Scientist: What surface does this minibinder cover on its target, a pyridoxamine 5'-phosphate oxidase N-terminal domain-containing protein from Negativicutes?

The target sequence is MYEEAVLDIIKKEPAFMASVSGERPRIRPMKAFVDEFGHIWLFSRFDSKKVEELSVNPRVELAFMGKDDSVVTLFGQVKDETKPGTPQFRLVRDAMLNTIPEMKNYFGKNEEDKIVLYQLVVHEVNYMLPDRTVTSRVNLPMTYNPEVEVTFCKGGFCLIDG

The starting binder is SDYKNYSMKQVILAAYAGLLQALYAPDPPLKLDIEITPEQQKVVDAFNKDGTKLLKEAKRTGDEEKFRKDLGELFAEVLREIDEAEQ

Here is the predicted structure of the unmutated complex.
């Protein structure tokens, strides 16, 4: 019922991403990219503290606010890094550049070797309406791709357990 | 810079994300990696105080679903207060 509105917010709005850094959560701005199959991608410089933290604890919370003051939260975990020089990295990079052209400074040849990509495995999506009514769970639309392993489907979502 | 332009709602959204994740961390306090004003910090501190009470109860009981629901309701109430103040 709310799936398209939620996906639109994820595509268009920046997020705050919470992850665990040693003993406490740290929160920073993050931009998510949604590909044509409905997969959610994050990126980071490979030498950041974020990359080290995610290798120890891949669990994340992402929070978005829509322009109508609605709120989306995504609970999930990142998959293993997708590194420069792999076919999947190039496919996702090209798709990101087509959608967000200002990213070209990150994916130019000298900068590309310093970036890693993460696909997000989404476990739970929650949506707060502009009137502050909270919905406890929303199913995101996802186009099945046979090159992507799917180990669990619930409520119309297909998640990849890691 | 993006740090100077965060609204009160955005700052509380960041704190909310942090408290949601804090269930999986051994030790508060959470760390906002954004620069906020003293006025914003005051509202964040109040939210964190109330949210931490919910977090401690959730860690005692193990009831994650109740925690997410109760924290969401607290967050919604803070947003409504901000909405009213901005009117």

Colleague: Mostly a face of beta strands. Every structure and outcome here is predicted by computation, not measured. The binder's first helix lies across target Phe16, Ala63, Met65 and Val71 and reaches Arg59 and Glu61. The following loop pairs with the backbone of target Pro25 and Ile27, beside Arg24 and Arg26. The third helix meets target Phe75, Met128 and Arg132.

Scientist: Each mutant is compared with the parent, the leading design at that point. What does Ala76Asp do in the binder's third helix?

Colleague: It ranks worse. Ala76 rests against target Met128, whereas aspartate only grazes Met128 and Arg132, and binder Arg80 loses contact with Arg132. Aspartate's short, polar side chain may suit both the helix and the neighboring methionine poorly.

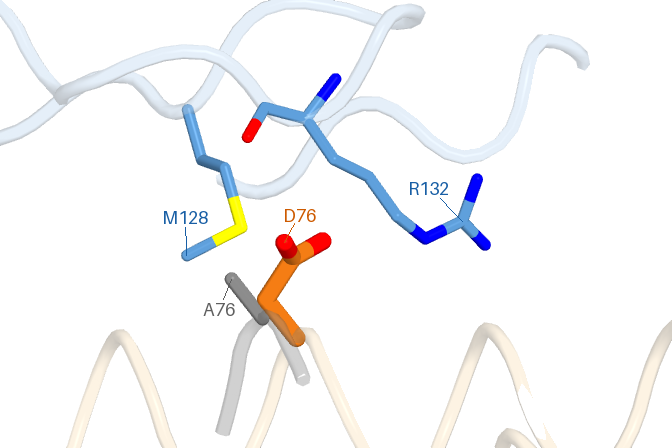
Binder Ala76Asp near target Met128 and Arg132, with the old side chain gray, the new one orange and target residues blue. Dashes in these pictures mark polar contacts in a single prediction; some don't hold up in repeat predictions, and the text doesn't count them.

Scientist: And Arg68Lys, in the same helix?

Colleague: The rank is about the same. Arginine forms a salt bridge with target Glu61 and touches Phe75; lysine bridges to target Glu124 instead. One charge pair seems to substitute for another. The parent keeps arginine.

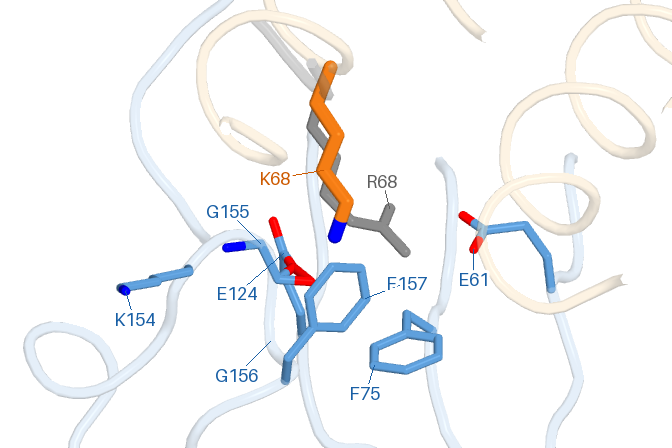
Binder Arg68Lys with target Glu61, Phe75 and Glu124.

Scientist: What about Gln21Ala in the first helix?

Colleague: This mutant also ranks level with the parent. Glutamine covers target Ala18, Ser19, Val20, Arg59 and Val60 and hydrogen-bonds to the Arg59 backbone. Alanine touches Ala18, Pro25 and Glu61 without that bond, so the bond appears dispensable.

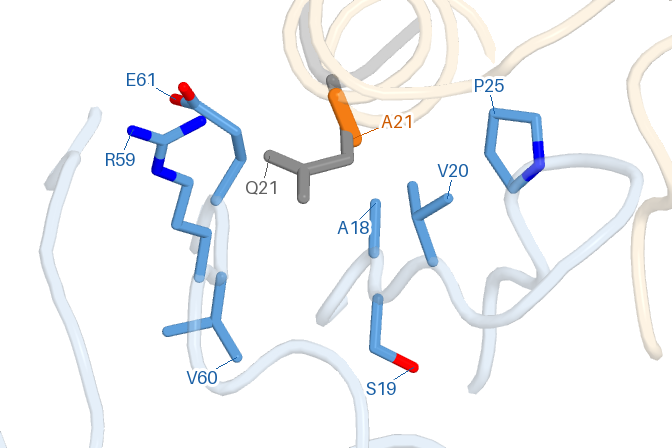
Binder Gln21Ala among target Ala18, Val20, Pro25, Arg59 and Glu61.

Scientist: How does Ala25Pro/Pro29Asp fare in the loop?

Colleague: It is about as likely to bind as the parent, by the model. Binder residue 25 stays against target Val20 and trades Pro25 for Glu23. Asp29 forms a salt bridge with target Arg24, which proline only brushes. The substitutions could be individually neutral or could cancel, and neither is kept.

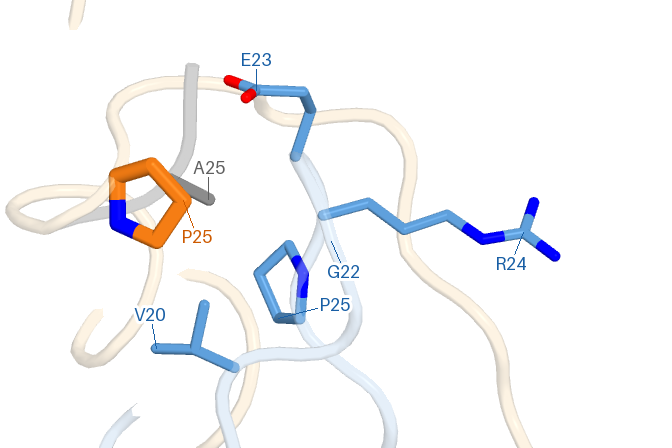
Binder Ala25Pro near target Val20, Glu23 and Pro25.

Scientist: And Gln21Met/Lys31Glu?

Colleague: That ranks better and becomes the parent. Met21 gives up glutamine's hydrogen bond but keeps its neighbors and adds target Pro25, Glu61 and Phe75. In the loop, Glu31 retains the backbone bonds to target Pro25 and Ile27 and gains a salt bridge with Arg24. A flexible nonpolar chain may fill the first site better, and an acid should suit the arginines at the second, but the credit belongs to the pair.

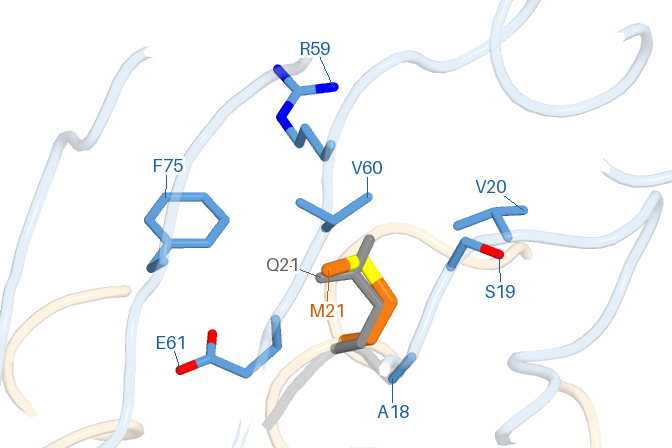
Binder Gln21Met among target Ala18, Val20, Arg59, Glu61 and Phe75.

Scientist: What happens with Ala25Trp on that parent?

Colleague: By the model, it is far less likely to bind. Alanine sits against target Val20, Arg24 and Pro25. Tryptophan keeps Val20 and hydrogen-bonds to the backbone of Gly22 and Glu23, but leaves Arg24 and Pro25, while binder Met21 loses target Ser19 and Phe75. Since proline is tolerated here, the large ring probably crowds a spot suited to compact residues.

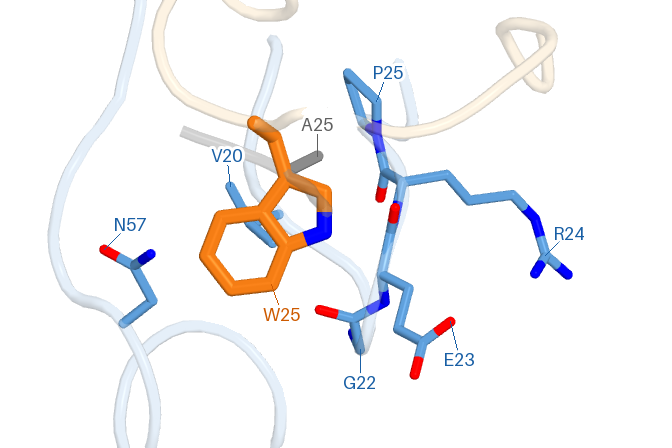
Binder Ala25Trp beside target Val20, Gly22, Glu23, Arg24 and Pro25.

Scientist: And Tyr24Arg, at the end of the first helix?

Colleague: It ranks far worse. Tyrosine lies against target Arg59 and Phe75. Arginine still reaches Phe75 but brings a positive charge close to Arg59, and binder Ala25 loses target Val20. Exchanging an aromatic contact for repulsion is the likely cost.

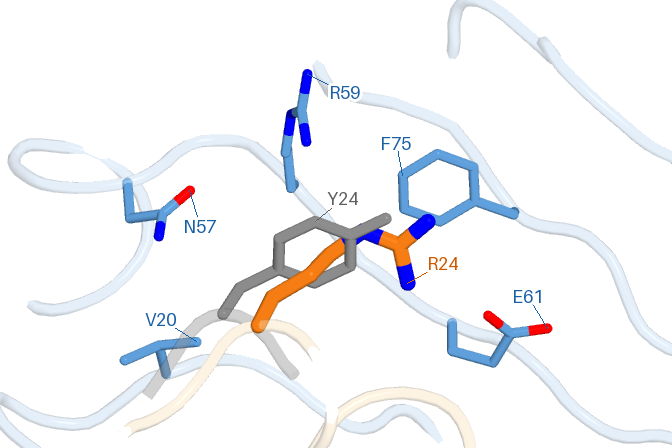
Binder Tyr24Arg with target Arg59 and Phe75.

Scientist: How about Ala17Phe/Ala76Trp, one in the first helix and one in the third?

Colleague: This mutant ranks far below the parent. Ala17 only skims target Phe16, Ala18, Glu61 and Ala63, while phenylalanine presses against Glu61, Leu62 and Ala63. Trp76 adds target Asp69 and Pro130 to alanine's Met128 contact. The whole binder shifts, its Lys9 leaving target Met65 and its Tyr16 leaving Thr73. The added bulk probably prevents the original fit, though either ring could be responsible.

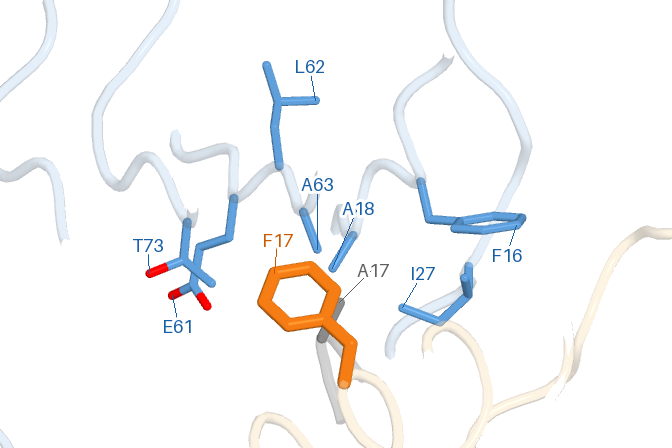
Binder Ala17Phe near target Phe16, Glu61, Leu62 and Ala63.

Scientist: What does Met21Val/Ala22Ile do?

Colleague: The model makes it much less likely to bind. Valine loses methionine's contacts with target Ser19, Pro25, Arg59 and Phe75. Ile22 leans on target Pro25, which alanine hardly reaches, and binder Glu31 loses its backbone bond to that proline. Shortness alone seems an unlikely cause, given Gln21Ala. Adjacent beta-branched residues may strain the helix, or isoleucine may displace the loop.

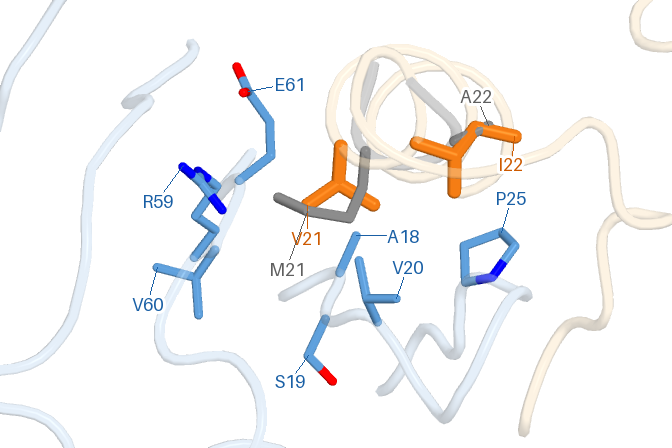
Binder Met21Val/Ala22Ile near target Ala18, Val20, Pro25 and Glu61.

Scientist: And Glu65Ala/Arg80Tyr in the third helix?

Colleague: The rank hardly moves. Binder residue 65 has no lasting target contact in either form. Arg80 lies against target Arg132 and tyrosine only brushes it, so that contact seems to matter little. The parent stays.

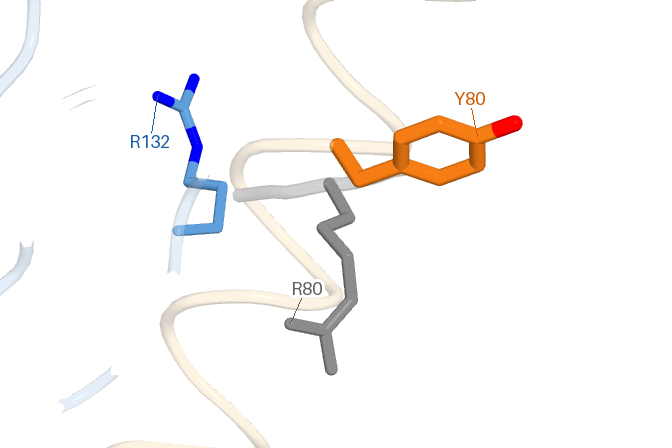
Binder Arg80Tyr beside target Arg132.

Scientist: What about Pro29Lys in the loop?

Colleague: It is more likely to bind, by the model, and becomes the parent. Proline has only glancing contact with target Arg24 and Pro25. Lysine lies along Arg24 despite their like charges, and binder Asp27 gains a salt bridge to that arginine. Replacing proline may let the loop settle differently, though the earlier Ala25Pro/Pro29Asp shows no such benefit, so the explanation is tentative.

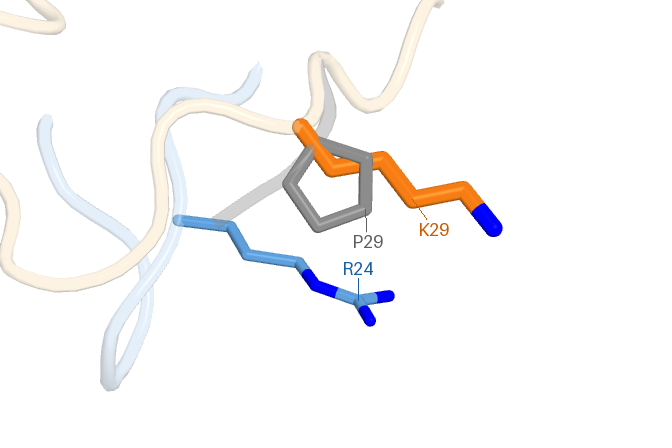
Binder Pro29Lys beside target Arg24.

Scientist: Then what does Lys29Ser do?

Colleague: It ranks about the same as the lysine parent. Binder Ser29 and Leu30 hydrogen-bond to target Arg24 through their backbones, while binder Asp27 and Glu31 lose their salt bridges to it. The loop apparently has more than one way to hold this arginine. Lysine is retained.

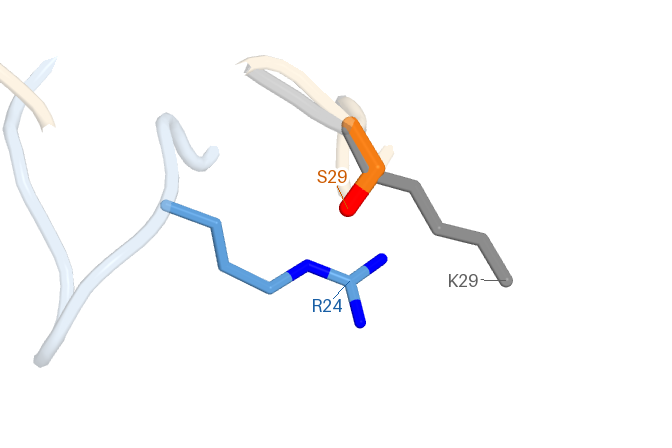
Binder Lys29Ser beside target Arg24.

Scientist: And Pro26Ile, nearby in the loop?

Colleague: There is no real change in rank. Both residues touch target Glu23. Isoleucine adds a backbone hydrogen bond to it, having the amide hydrogen that proline lacks, but that brings no evident advantage.

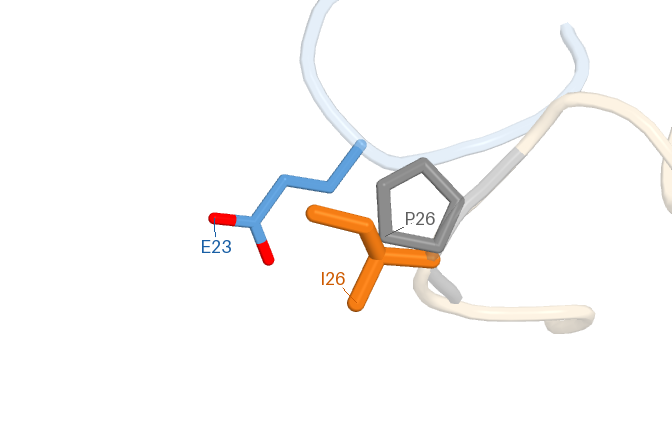
Binder Pro26Ile beside target Glu23.

Scientist: How does Lys29Trp/Arg80Gln compare?

Colleague: It is roughly as likely to bind, by the model. Trp29 keeps the contact with target Arg24 without lysine's like charge, and Gln80 largely lets go of target Arg132. Together with the serine result, this suggests that position 29 needs no positive charge.

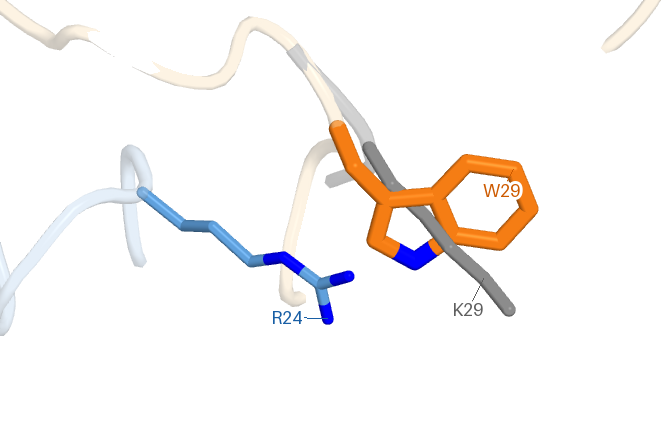
Binder Lys29Trp beside target Arg24.

Scientist: What about Leu79Met in the third helix?

Colleague: The two rank alike. Leucine touches target Met128 and Arg132, while methionine keeps only Arg132. Binder Phe75 and Ala76 also cover Met128 in the parent, which may make the loss affordable.

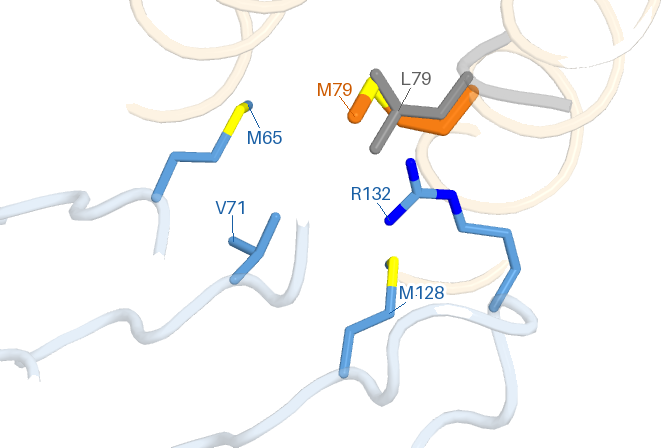
Binder Leu79Met near target Met128 and Arg132.

Scientist: And Leu13Met/Ala76Gln?

Colleague: Its rank is essentially unchanged. In the first helix, Met13 meets the same target residues as leucine: Phe16, Ala63, Phe64, Met65 and Val71. That patch seems to accept either nonpolar chain. Gln76 keeps target Met128 and adds a hydrogen bond to the Arg132 backbone. Neither substitution is carried forward.

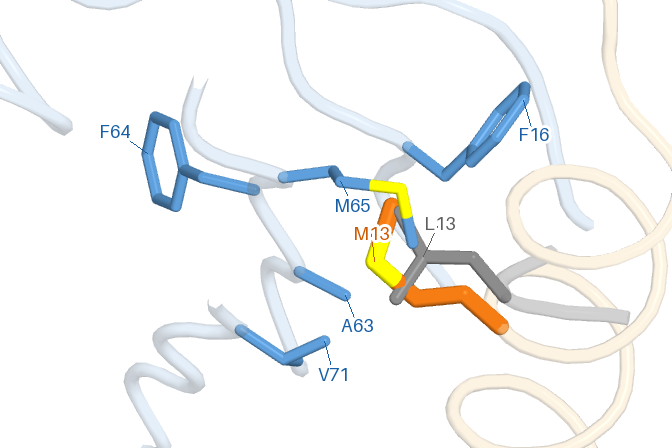
Binder Leu13Met against target Phe16, Ala63, Phe64, Met65 and Val71.

Scientist: What does Leu32Lys do in the loop?

Colleague: It ranks on a par with the parent. Both side chains touch target Ile27, and lysine's hydrocarbon stem can plausibly stand in for leucine.

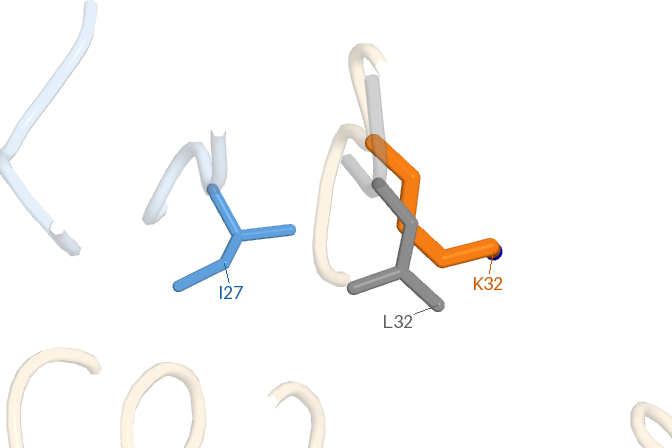
Binder Leu32Lys beside target Ile27.

Scientist: And Ala76Glu?

Colleague: By the model, it is neither more nor less likely to bind. Glutamate keeps alanine's contact with target Met128 and also reaches Arg132. Negative charge alone is therefore unlikely to explain the aspartate result, although the parents differ. The longer chains of glutamate and glutamine may preserve the Met128 contact, and both favor helices more than aspartate does.

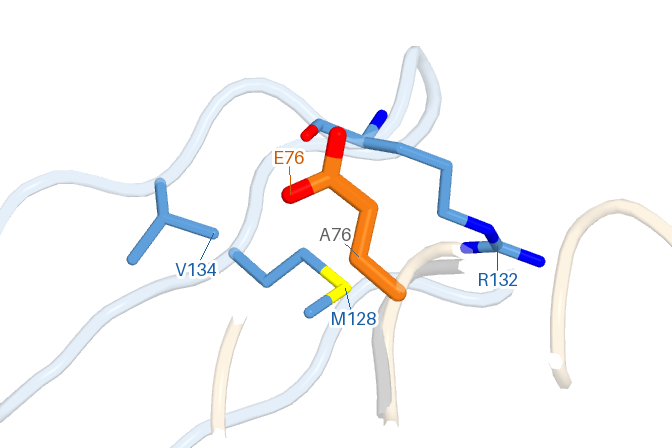
Binder Ala76Glu near target Met128, Arg132 and Val134.

Scientist: Which design comes out best overall?

Colleague: The one carrying Gln21Met/Pro29Lys/Lys31Glu. It ranks far better than the start, and its interface is predicted with confidence.

Its sequence is SDYKNYSMKQVILAAYAGLLMALYAPDPKLELDIEITPEQQKVVDAFNKDGTKLLKEAKRTGDEEKFRKDLGELFAEVLREIDEAEQ

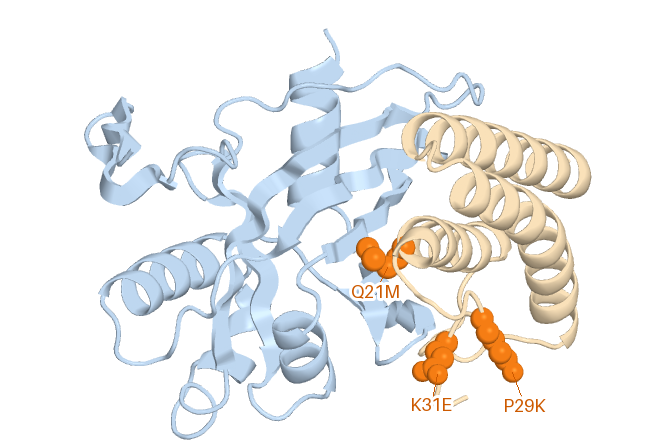
The final complex, with the target pale blue, the binder pale orange and side chains that differ from the start as orange spheres.

Scientist: So what does this target want from a binder?

Colleague: The predictions favor a close-fitting first helix, with leucine or methionine at binder position 13 on the patch around target Phe16, and tyrosine at 24 against target Arg59 and Phe75. Methionine at 21 is favored together with glutamate at 31, though their separate contributions are unknown.

In the loop, the leading design keeps backbone bonds from binder residues 31 and 33 to the target's Pro25 to Ile27 stretch, and its Asp27, Glu31 and Asp33 face target Arg24 and Arg26. Position 25 does best with something compact, while 29 prefers lysine to proline and also accepts serine or, apparently, tryptophan. In the third helix, arginine or lysine at 68 finds a target glutamate, nonpolar residues at 75 and 79 lie by target Met128, and 76 accommodates alanine, glutamate or glutamine.

The predictions disfavor arginine at binder position 24, tryptophan at 25 and aspartate at 76, as well as paired large rings at 17 and 76 and paired beta-branched residues at 21 and 22. An added hydrogen bond or salt bridge often leaves the rank unchanged, so preserving the fit of helix and loop appears to matter more.